# Editing a minibinder against a DUF5615 domain-containing protein

The starting design is a 93-residue minibinder that lays its third strand alongside a strand of the target, a DUF5615 domain-containing protein from Pseudomonadota, with its second helix covering the neighbouring side chains.

Target sequence: MSHRVLLDQGIPYSTARHLKDAGWDVVHTVDLEMNRATDREIIEYAKKEKRICVTLDSDFHTILAVNGMDSPSAVRIRQEGLRGADMANLLKQVWVQIESQLSAGSLITVTDEAIRIRKLPV

Starting binder: QDIEEALEEILRLFRRREADAFNPPNYVVIRIKRAKGIKLDNSEKNNRRIILELEYIGPDWEEAEEIAEEFIEELEKIAQENGVLLIIIETAA

The two are predicted to dock like this:
């Protein structure tokens, strides 16, 4: 199965191209004309389309936790200074290591030293 | 080697935290369910890893989350000092 992913506005657009070249089923909020959508609207779209969200901030985690949601999985990248290709490489490594947790509905936070995984609902 | 040293430091940290949790009436406990060191056969920066399965025990998850954040920061320092990547799986008991 190809990986089904939604990248929010904070993720470099070129990251989507690199991941598509690697065979991923990736959409960016710009491609969906959702660059003005609220985080809640993006999460609901991702849930409906069964896509895993990737973001740079904590708002997705907060919304999923506060509303007791069991999906979609959300990955928050806290590493700084990543360009589009570096972001794509990081995401490929994250998926290889924790794909089962990503498929099972989880909140993921990625820092330089750790990948934290909390199962949804929180 | 670095993985073994990191595991020993993590285990020492947990032993210290468990003692503190039992002395005052603090019902939040963080326990290791599993700890495993893995070395990948590649030359990438993150080829040395420790998988930690942590169990949070306590009646108040907001308080447990605050304690977990401080604890995770200590774990990240150990990981950085030993050149390992942590994969931390958190579960509620």
């Amino acid at each position: 199965m190809s990986h089904r992913v939604l990248l929010d506005q904070g993720i470099p657009y070129s990251t989507a191209r690199h991941l598509k070249d690697a065979g991923w089923d990736v959409v960016h909020t710009v491609d969906l004309e959702m660059n003005r959508a609220t985080d809640r609207e993006i999460i609901e779209y991702a849930k409906k389309e069964k896509r895993i969200c990737v973001t740079l901030d904590s708002d997705f985690h907060t919304i999923l936790a506060v509303n007791g949601m069991d999906s979609p999985s959300a990955v928050r990248i806290r590493q700084e200074g990543l360009r589009g290709a570096d972001m794509a490489n990081l995401l490929k490594q994250v998926w290889v290591q924790i794909e089962s947790q990503l498929s099972a509905g989880s909140l993921i936070t990625v820092t330089d030293e750790a990948i934290r995984i909390r199962k949804l609902p929180v | 080697q670095d993985i073994e040293e990191a595991l020993e430091e993590i285990l020492r940290l947990f032993r210290r935290r468990e003692a503190d949790a039992f002395n005052p009436p603090n019902y939040v406990v963080i326990r290791i369910k599993r700890a495993k060191g893995i070395k990948l056969d590649n030359s990438e920066k993150n080829n040395r890893r420790i998988i930690l399965e942590l169990e949070y025990i306590g009646p108040d998850w907001e308080e447990a989350e605050e304690i977990a954040e401080e604890f995770i920061e200590e774990l990240e320092k150990i990981a950085q000092e030993n050149g390992v990547l942590l994969i931390i799986i958190e579960t509620a008991a």

Binder L86, I88 and E90 pair with the backbone of target E113, I115 and I117. From the helix, binder E65 forms a salt bridge with target R118, and binder E69 with target R116. All structures here, and every gain, loss or lack of change, are computed rather than measured. Each design is made from the best so far, called the reference, and compared with it.

1. Q80N/L85I/E90W. Binder Q80 rests on target E113 and binder L85 on target E113 and A114, while binder E90 forms a salt bridge with target R116. Predicted affinity is far lower, and no reliable pose emerges. Trading the carboxylate for a bulky indole may be costly, but the three edits cannot be separated.

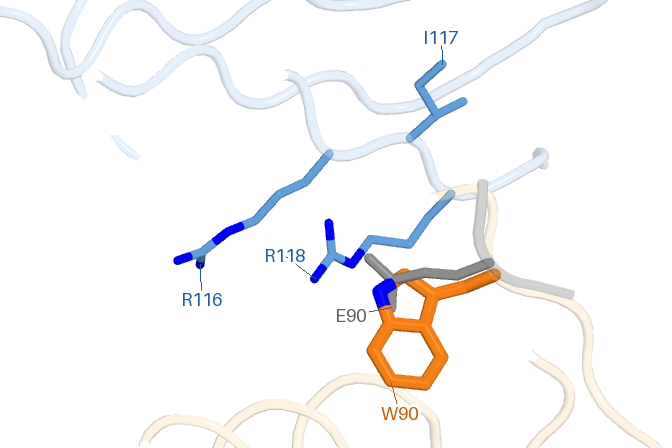
E90W beside target R116, I117 and R118, with the old side chain gray, the new one orange and target residues blue. Each close-up shows one of several predicted models, with close polar atoms joined by dashes; the description keeps to bonds found in a majority of the models.

2. L85I/L86Y/E90D. Along with binder L85 and E90, this changes L86, whose side chain lies against target A114. The design scores far below the reference. Its placement is uncertain, so it is only a guess that tyrosine crowds the paired strands.

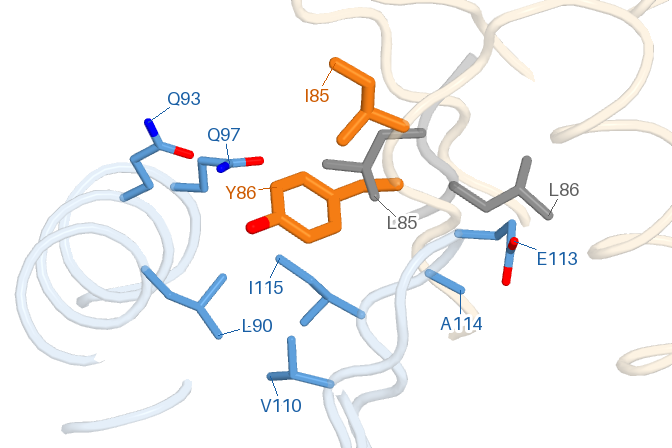
L86Y and L85I overlaid on the reference pose, near target Q97, E113, A114 and I115.

3. E90D. The binder glutamate pairs its charge with target R116 and leans on target R118. Shortening it is expected to reduce affinity. Aspartate keeps those contacts and the backbone bond, but binder E69 loses its bridge to target R116, suggesting that the longer side chain holds the arginine where both acids can reach it.

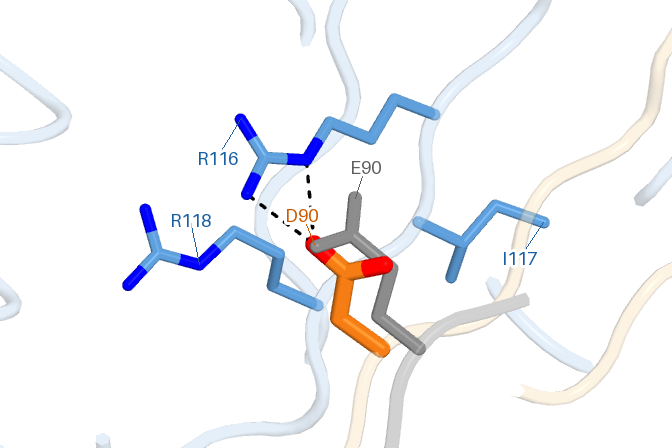
E90D with target R116, I117 and R118.

4. A79V/L86E/I87V. Binder A79 touches target E113, binder L86 covers target A114, and binder I87 only brushes target Q97, I98, I115 and I117. The modelled interaction gets much weaker, with no dependable pose. One possible cause is the new negative charge near target E113.

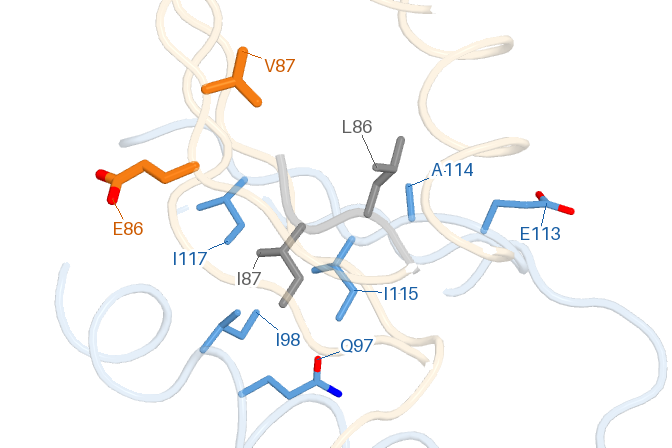
L86E and I87V overlaid on the reference pose, near target Q97, E113, A114 and I115.

5. R49H/L86Q/I88E. Binder R49 hydrogen-bonds to target Q97, while binder L86 and I88 sit against target A114 and R116, respectively. Predicted affinity falls sharply. The binder cannot be placed with confidence, plausibly because two hydrophobic residues on the pairing strand have become polar.

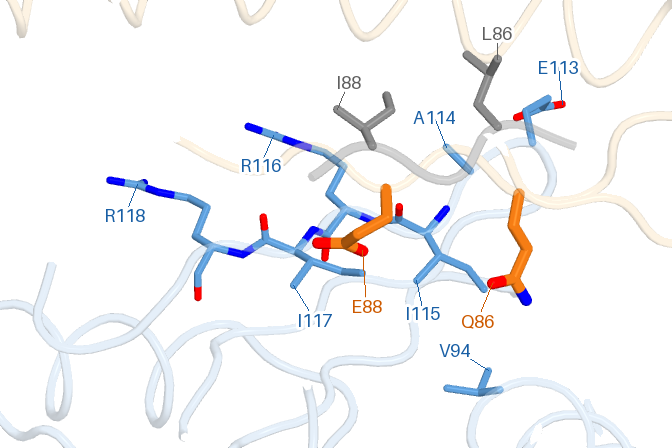
L86Q and I88E overlaid on the reference pose, along target E113 to R118.

6. E69N. This glutamate on the binder's second helix makes a salt bridge with target R116. Predicted affinity is essentially unchanged, and the edit is not kept. Asparagine hydrogen-bonds to the same arginine, so a neutral polar partner appears sufficient.

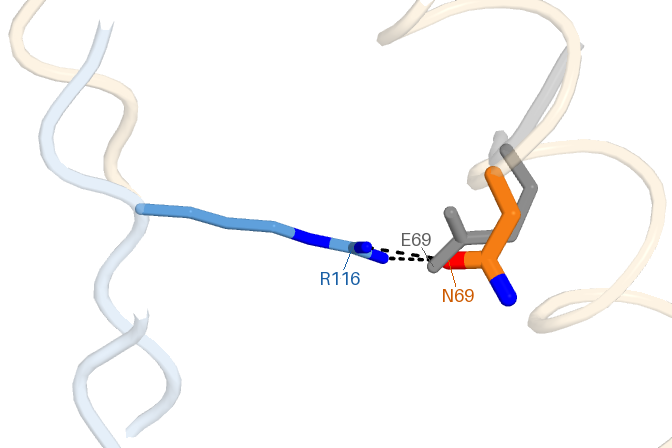
E69N next to target R116.

7. A68I. The alanine, also on the binder's second helix, has no persistent contact with the target. This design scores far above the reference and takes its place. Isoleucine only grazes target R116, too little to explain the gain. It may fill space between the binder's helix and strand, steadying the binding face.

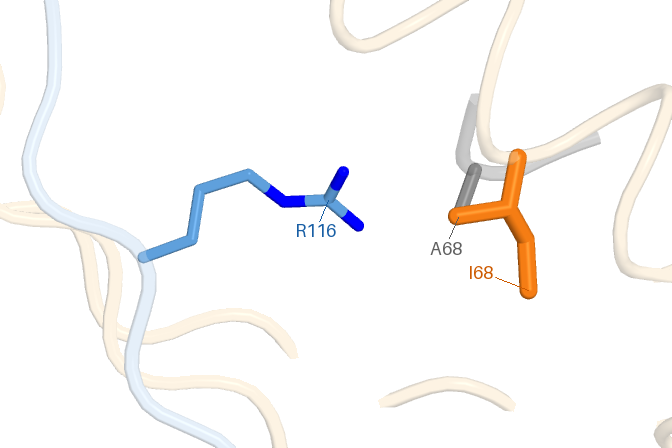
A68I next to target R116.

8. E69N/Q80A/L85F. Binder E69 bridges to target R116, binder Q80 touches target E113, and binder L85 meets target E113 and A114. The combination is expected to enhance affinity, and all three edits join A68I in the reference. Asparagine hydrogen-bonds to the arginine, alanine keeps the glutamine's contact, and phenylalanine spreads across target D112 to I115. Farther away, binder Y56 gains target R118, and binder W61 gains target A65 and V122. The broader ring is an attractive explanation, though no design isolates it.

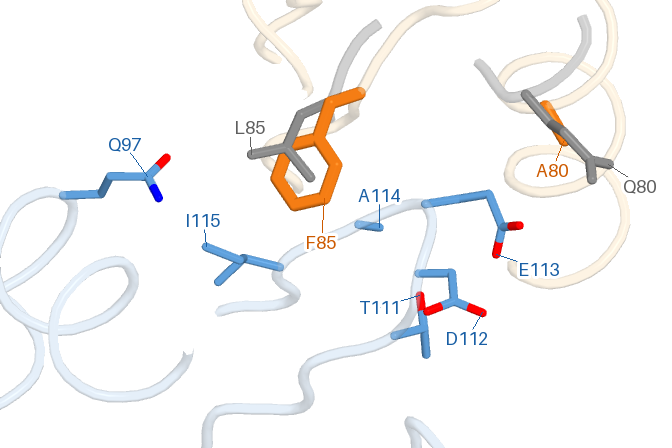
L85F and Q80A near target Q97 and T111 to I115.

9. A6V/L86I/T91Q. Of these binder residues only L86, at target A114, is steadily engaged. Predicted affinity is lower. Isoleucine preserves the strand pairing and glutamine reaches target K119, but binder Y56 and W61 lose their recently gained contacts. The binder may be shifting, giving up more than it gains.

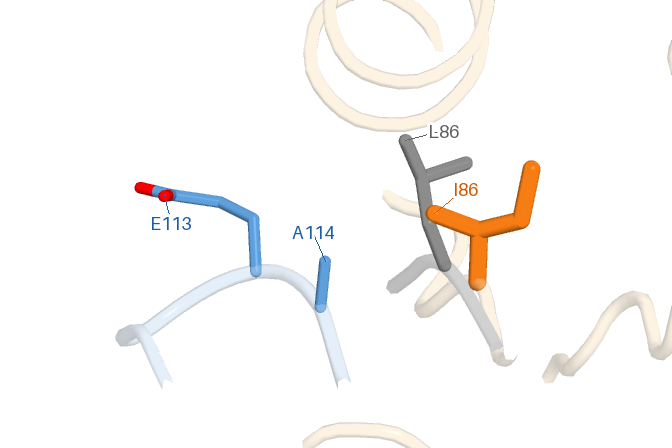
L86I beside target E113 and A114.

10. E65K/I72Q/F85R. In the current reference, binder E65 only skims target R116 and R118, binder I72 presses on target R116, and binder F85 covers target D112 to I115. The modelled interaction becomes far weaker, and no trustworthy pose remains. Added positive charge near the target's arginines and lost hydrophobic surface could both contribute.

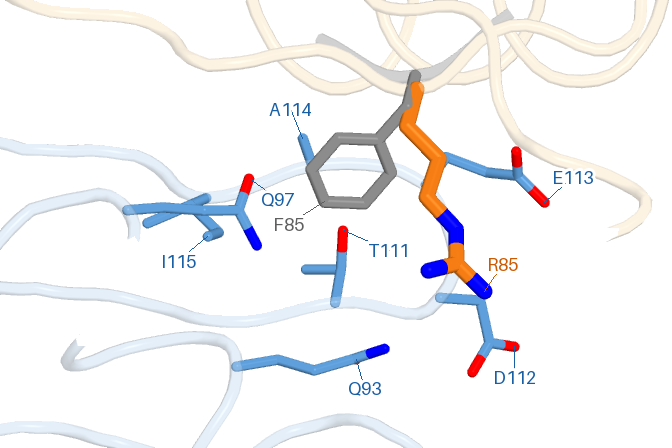
F85R near target Q93, Q97 and T111 to I115.

11. I88V. Binder I88 pairs with the backbone of target I115 and I117 and rests its side chain on target R116. Removing a single carbon is expected to reduce affinity greatly. Valine keeps the backbone bonds but no longer reaches the arginine, whose aliphatic stem probably needs that support. Binder Y56 also leaves target R118, binder E62 leaves target V66, and binder E76 loses its hydrogen bond to target T111.

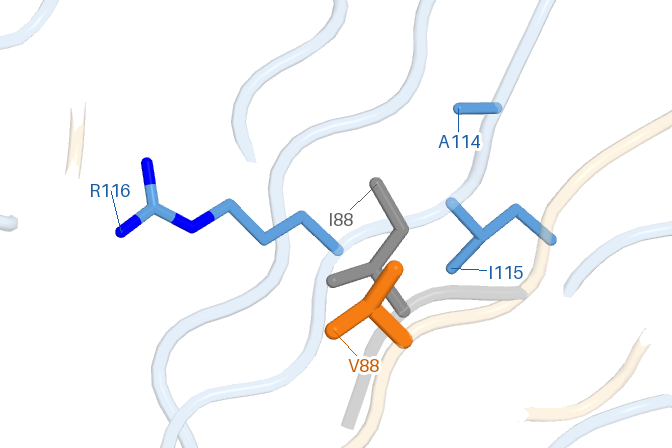
I88V with target A114, I115 and R116.

12. F85D. The binder's aromatic ring lies across target D112, E113, A114 and I115. With aspartate there, the design scores far below the reference. The new side chain makes only glancing contact with target D112 and E113, and binder Y56 and E62 again lose their contacts. A small acid likely both uncovers this loop and repels its carboxylates.

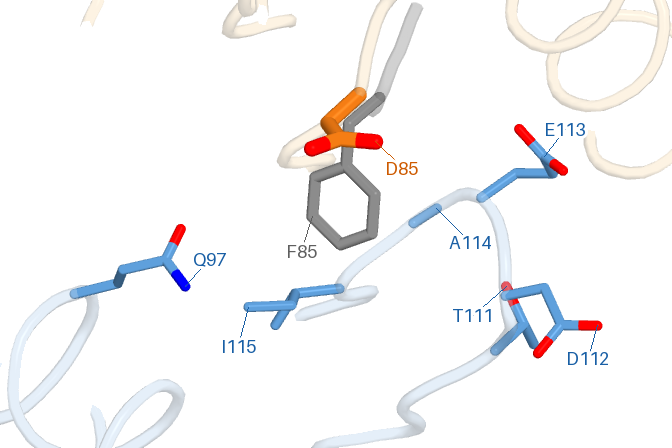
F85D near target Q97 and T111 to I115.

13. N46P/E76I/E90D. Binder N46 brushes target D112, binder E76 hydrogen-bonds to target T111 close to the like-charged E113, and binder E90 engages target R116 and R118. Predicted affinity is much lower. Proline makes no lasting contact, isoleucine lies on target E113 and A114 without the hydrogen bond, and aspartate keeps its salt bridge but stops packing against target R116. E90D was unfavorable alone, and the other edits probably add to its cost.

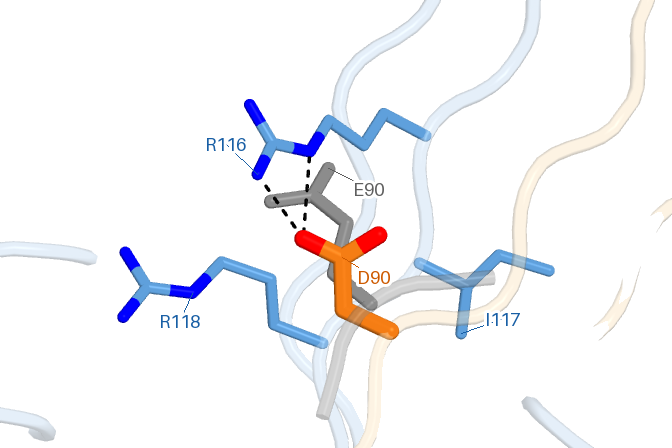
E90D beside target R116, I117 and R118.

14. W61P/L86P/E90D. Binder W61 nestles among target A65, L107, R118 and V122, binder L86 pairs with target E113 and I115, and binder E90 bridges to target R116. The modelled interaction weakens greatly. Binder P61 loses the tryptophan's contacts, and binder P86, having no amide hydrogen, loses the backbone bond to target E113. Aspartate switches its bridge to target R118. Any of these changes could contribute.

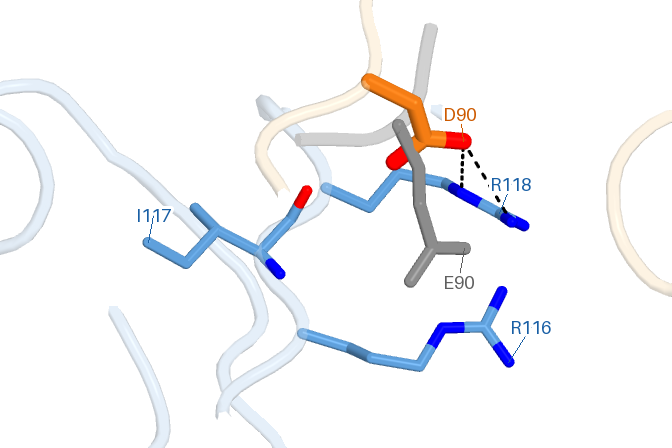
E90D shown with target R116, I117 and R118.

15. L86I. The binder leucine touches target A114 and bonds to the backbone on either side of it. Its isomer scores below the reference. Those local contacts survive, so they do not explain the drop. Branching nearer the backbone may nudge the pose: binder I89 and T91 gain target I117 and K119, while binder Y56 leaves target R118 and binder E76 loses its bond to target T111.

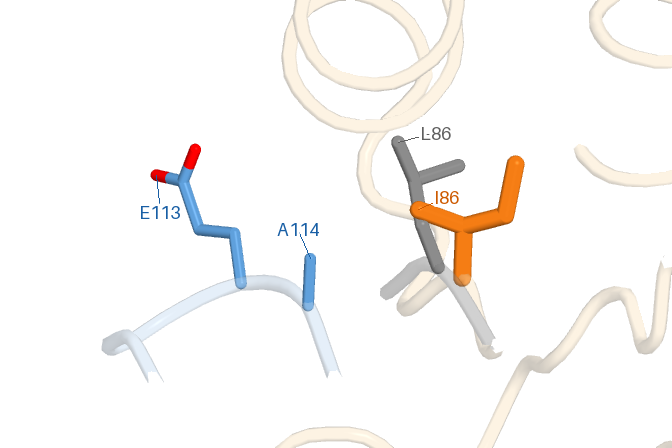
L86I with target E113 and A114.

16. E76R. The binder glutamate hydrogen-bonds to target T111 while sitting near the negative charge of target E113. Reversing its charge gives a far lower predicted affinity and no credible pose. The hydrogen bond and fit may matter more than relieving the repulsion, or arginine may sit poorly near target R116.

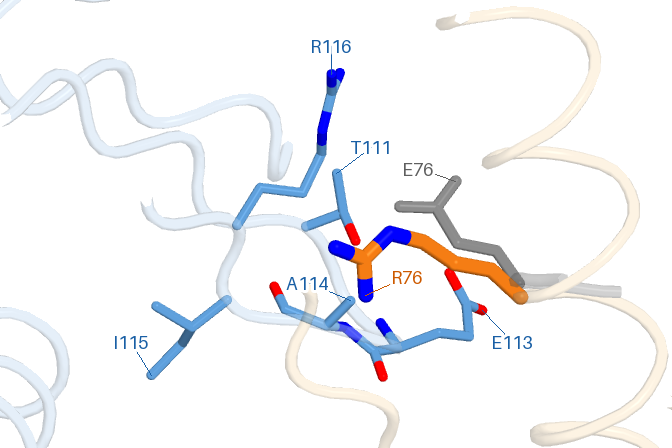
E76R overlaid on the reference pose, near target T111, E113 and R116.

The best design overall is design 8, carrying A68I/E69N/Q80A/L85F. It scores far above the start, and its interface is predicted with confidence.

Final binder: QDIEEALEEILRLFRRREADAFNPPNYVVIRIKRAKGIKLDNSEKNNRRIILELEYIGPDWEEAEEIINEFIEELEKIAAENGVFLIIIETAA

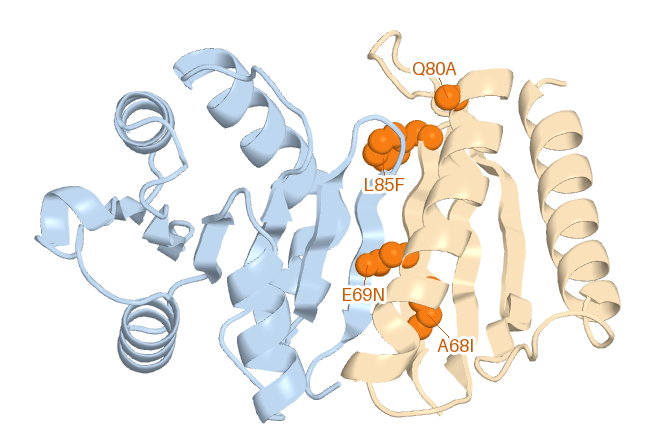
The final complex, with the target pale blue, the binder pale orange and the side chains of A68I/E69N/Q80A/L85F as orange spheres.

Against this target, the predictions favor a binder strand whose positions 86, 88 and 90 pair with the backbone of target E113, I115 and I117. They prefer leucine, isoleucine and glutamate there, respectively, and even the conservative L86I, I88V and E90D lower predicted affinity. Target R116 appears to want hydrophobic company from binder I72 and I88, with I68 close by, plus polar partners in binder E90 and either glutamate or asparagine at 69.

At one end of the strand, the favored design covers the target's acidic loop with F85 and hydrogen-bonds to target T111 through binder E76. At the other, binder Y56 and W61 lie against target R118, with the tryptophan also reaching a hydrophobic patch. The predictions argue against aspartate at binder position 85 and arginine at 76 and, from combined edits only, against proline or polar replacements for the pairing strand's hydrophobic residues.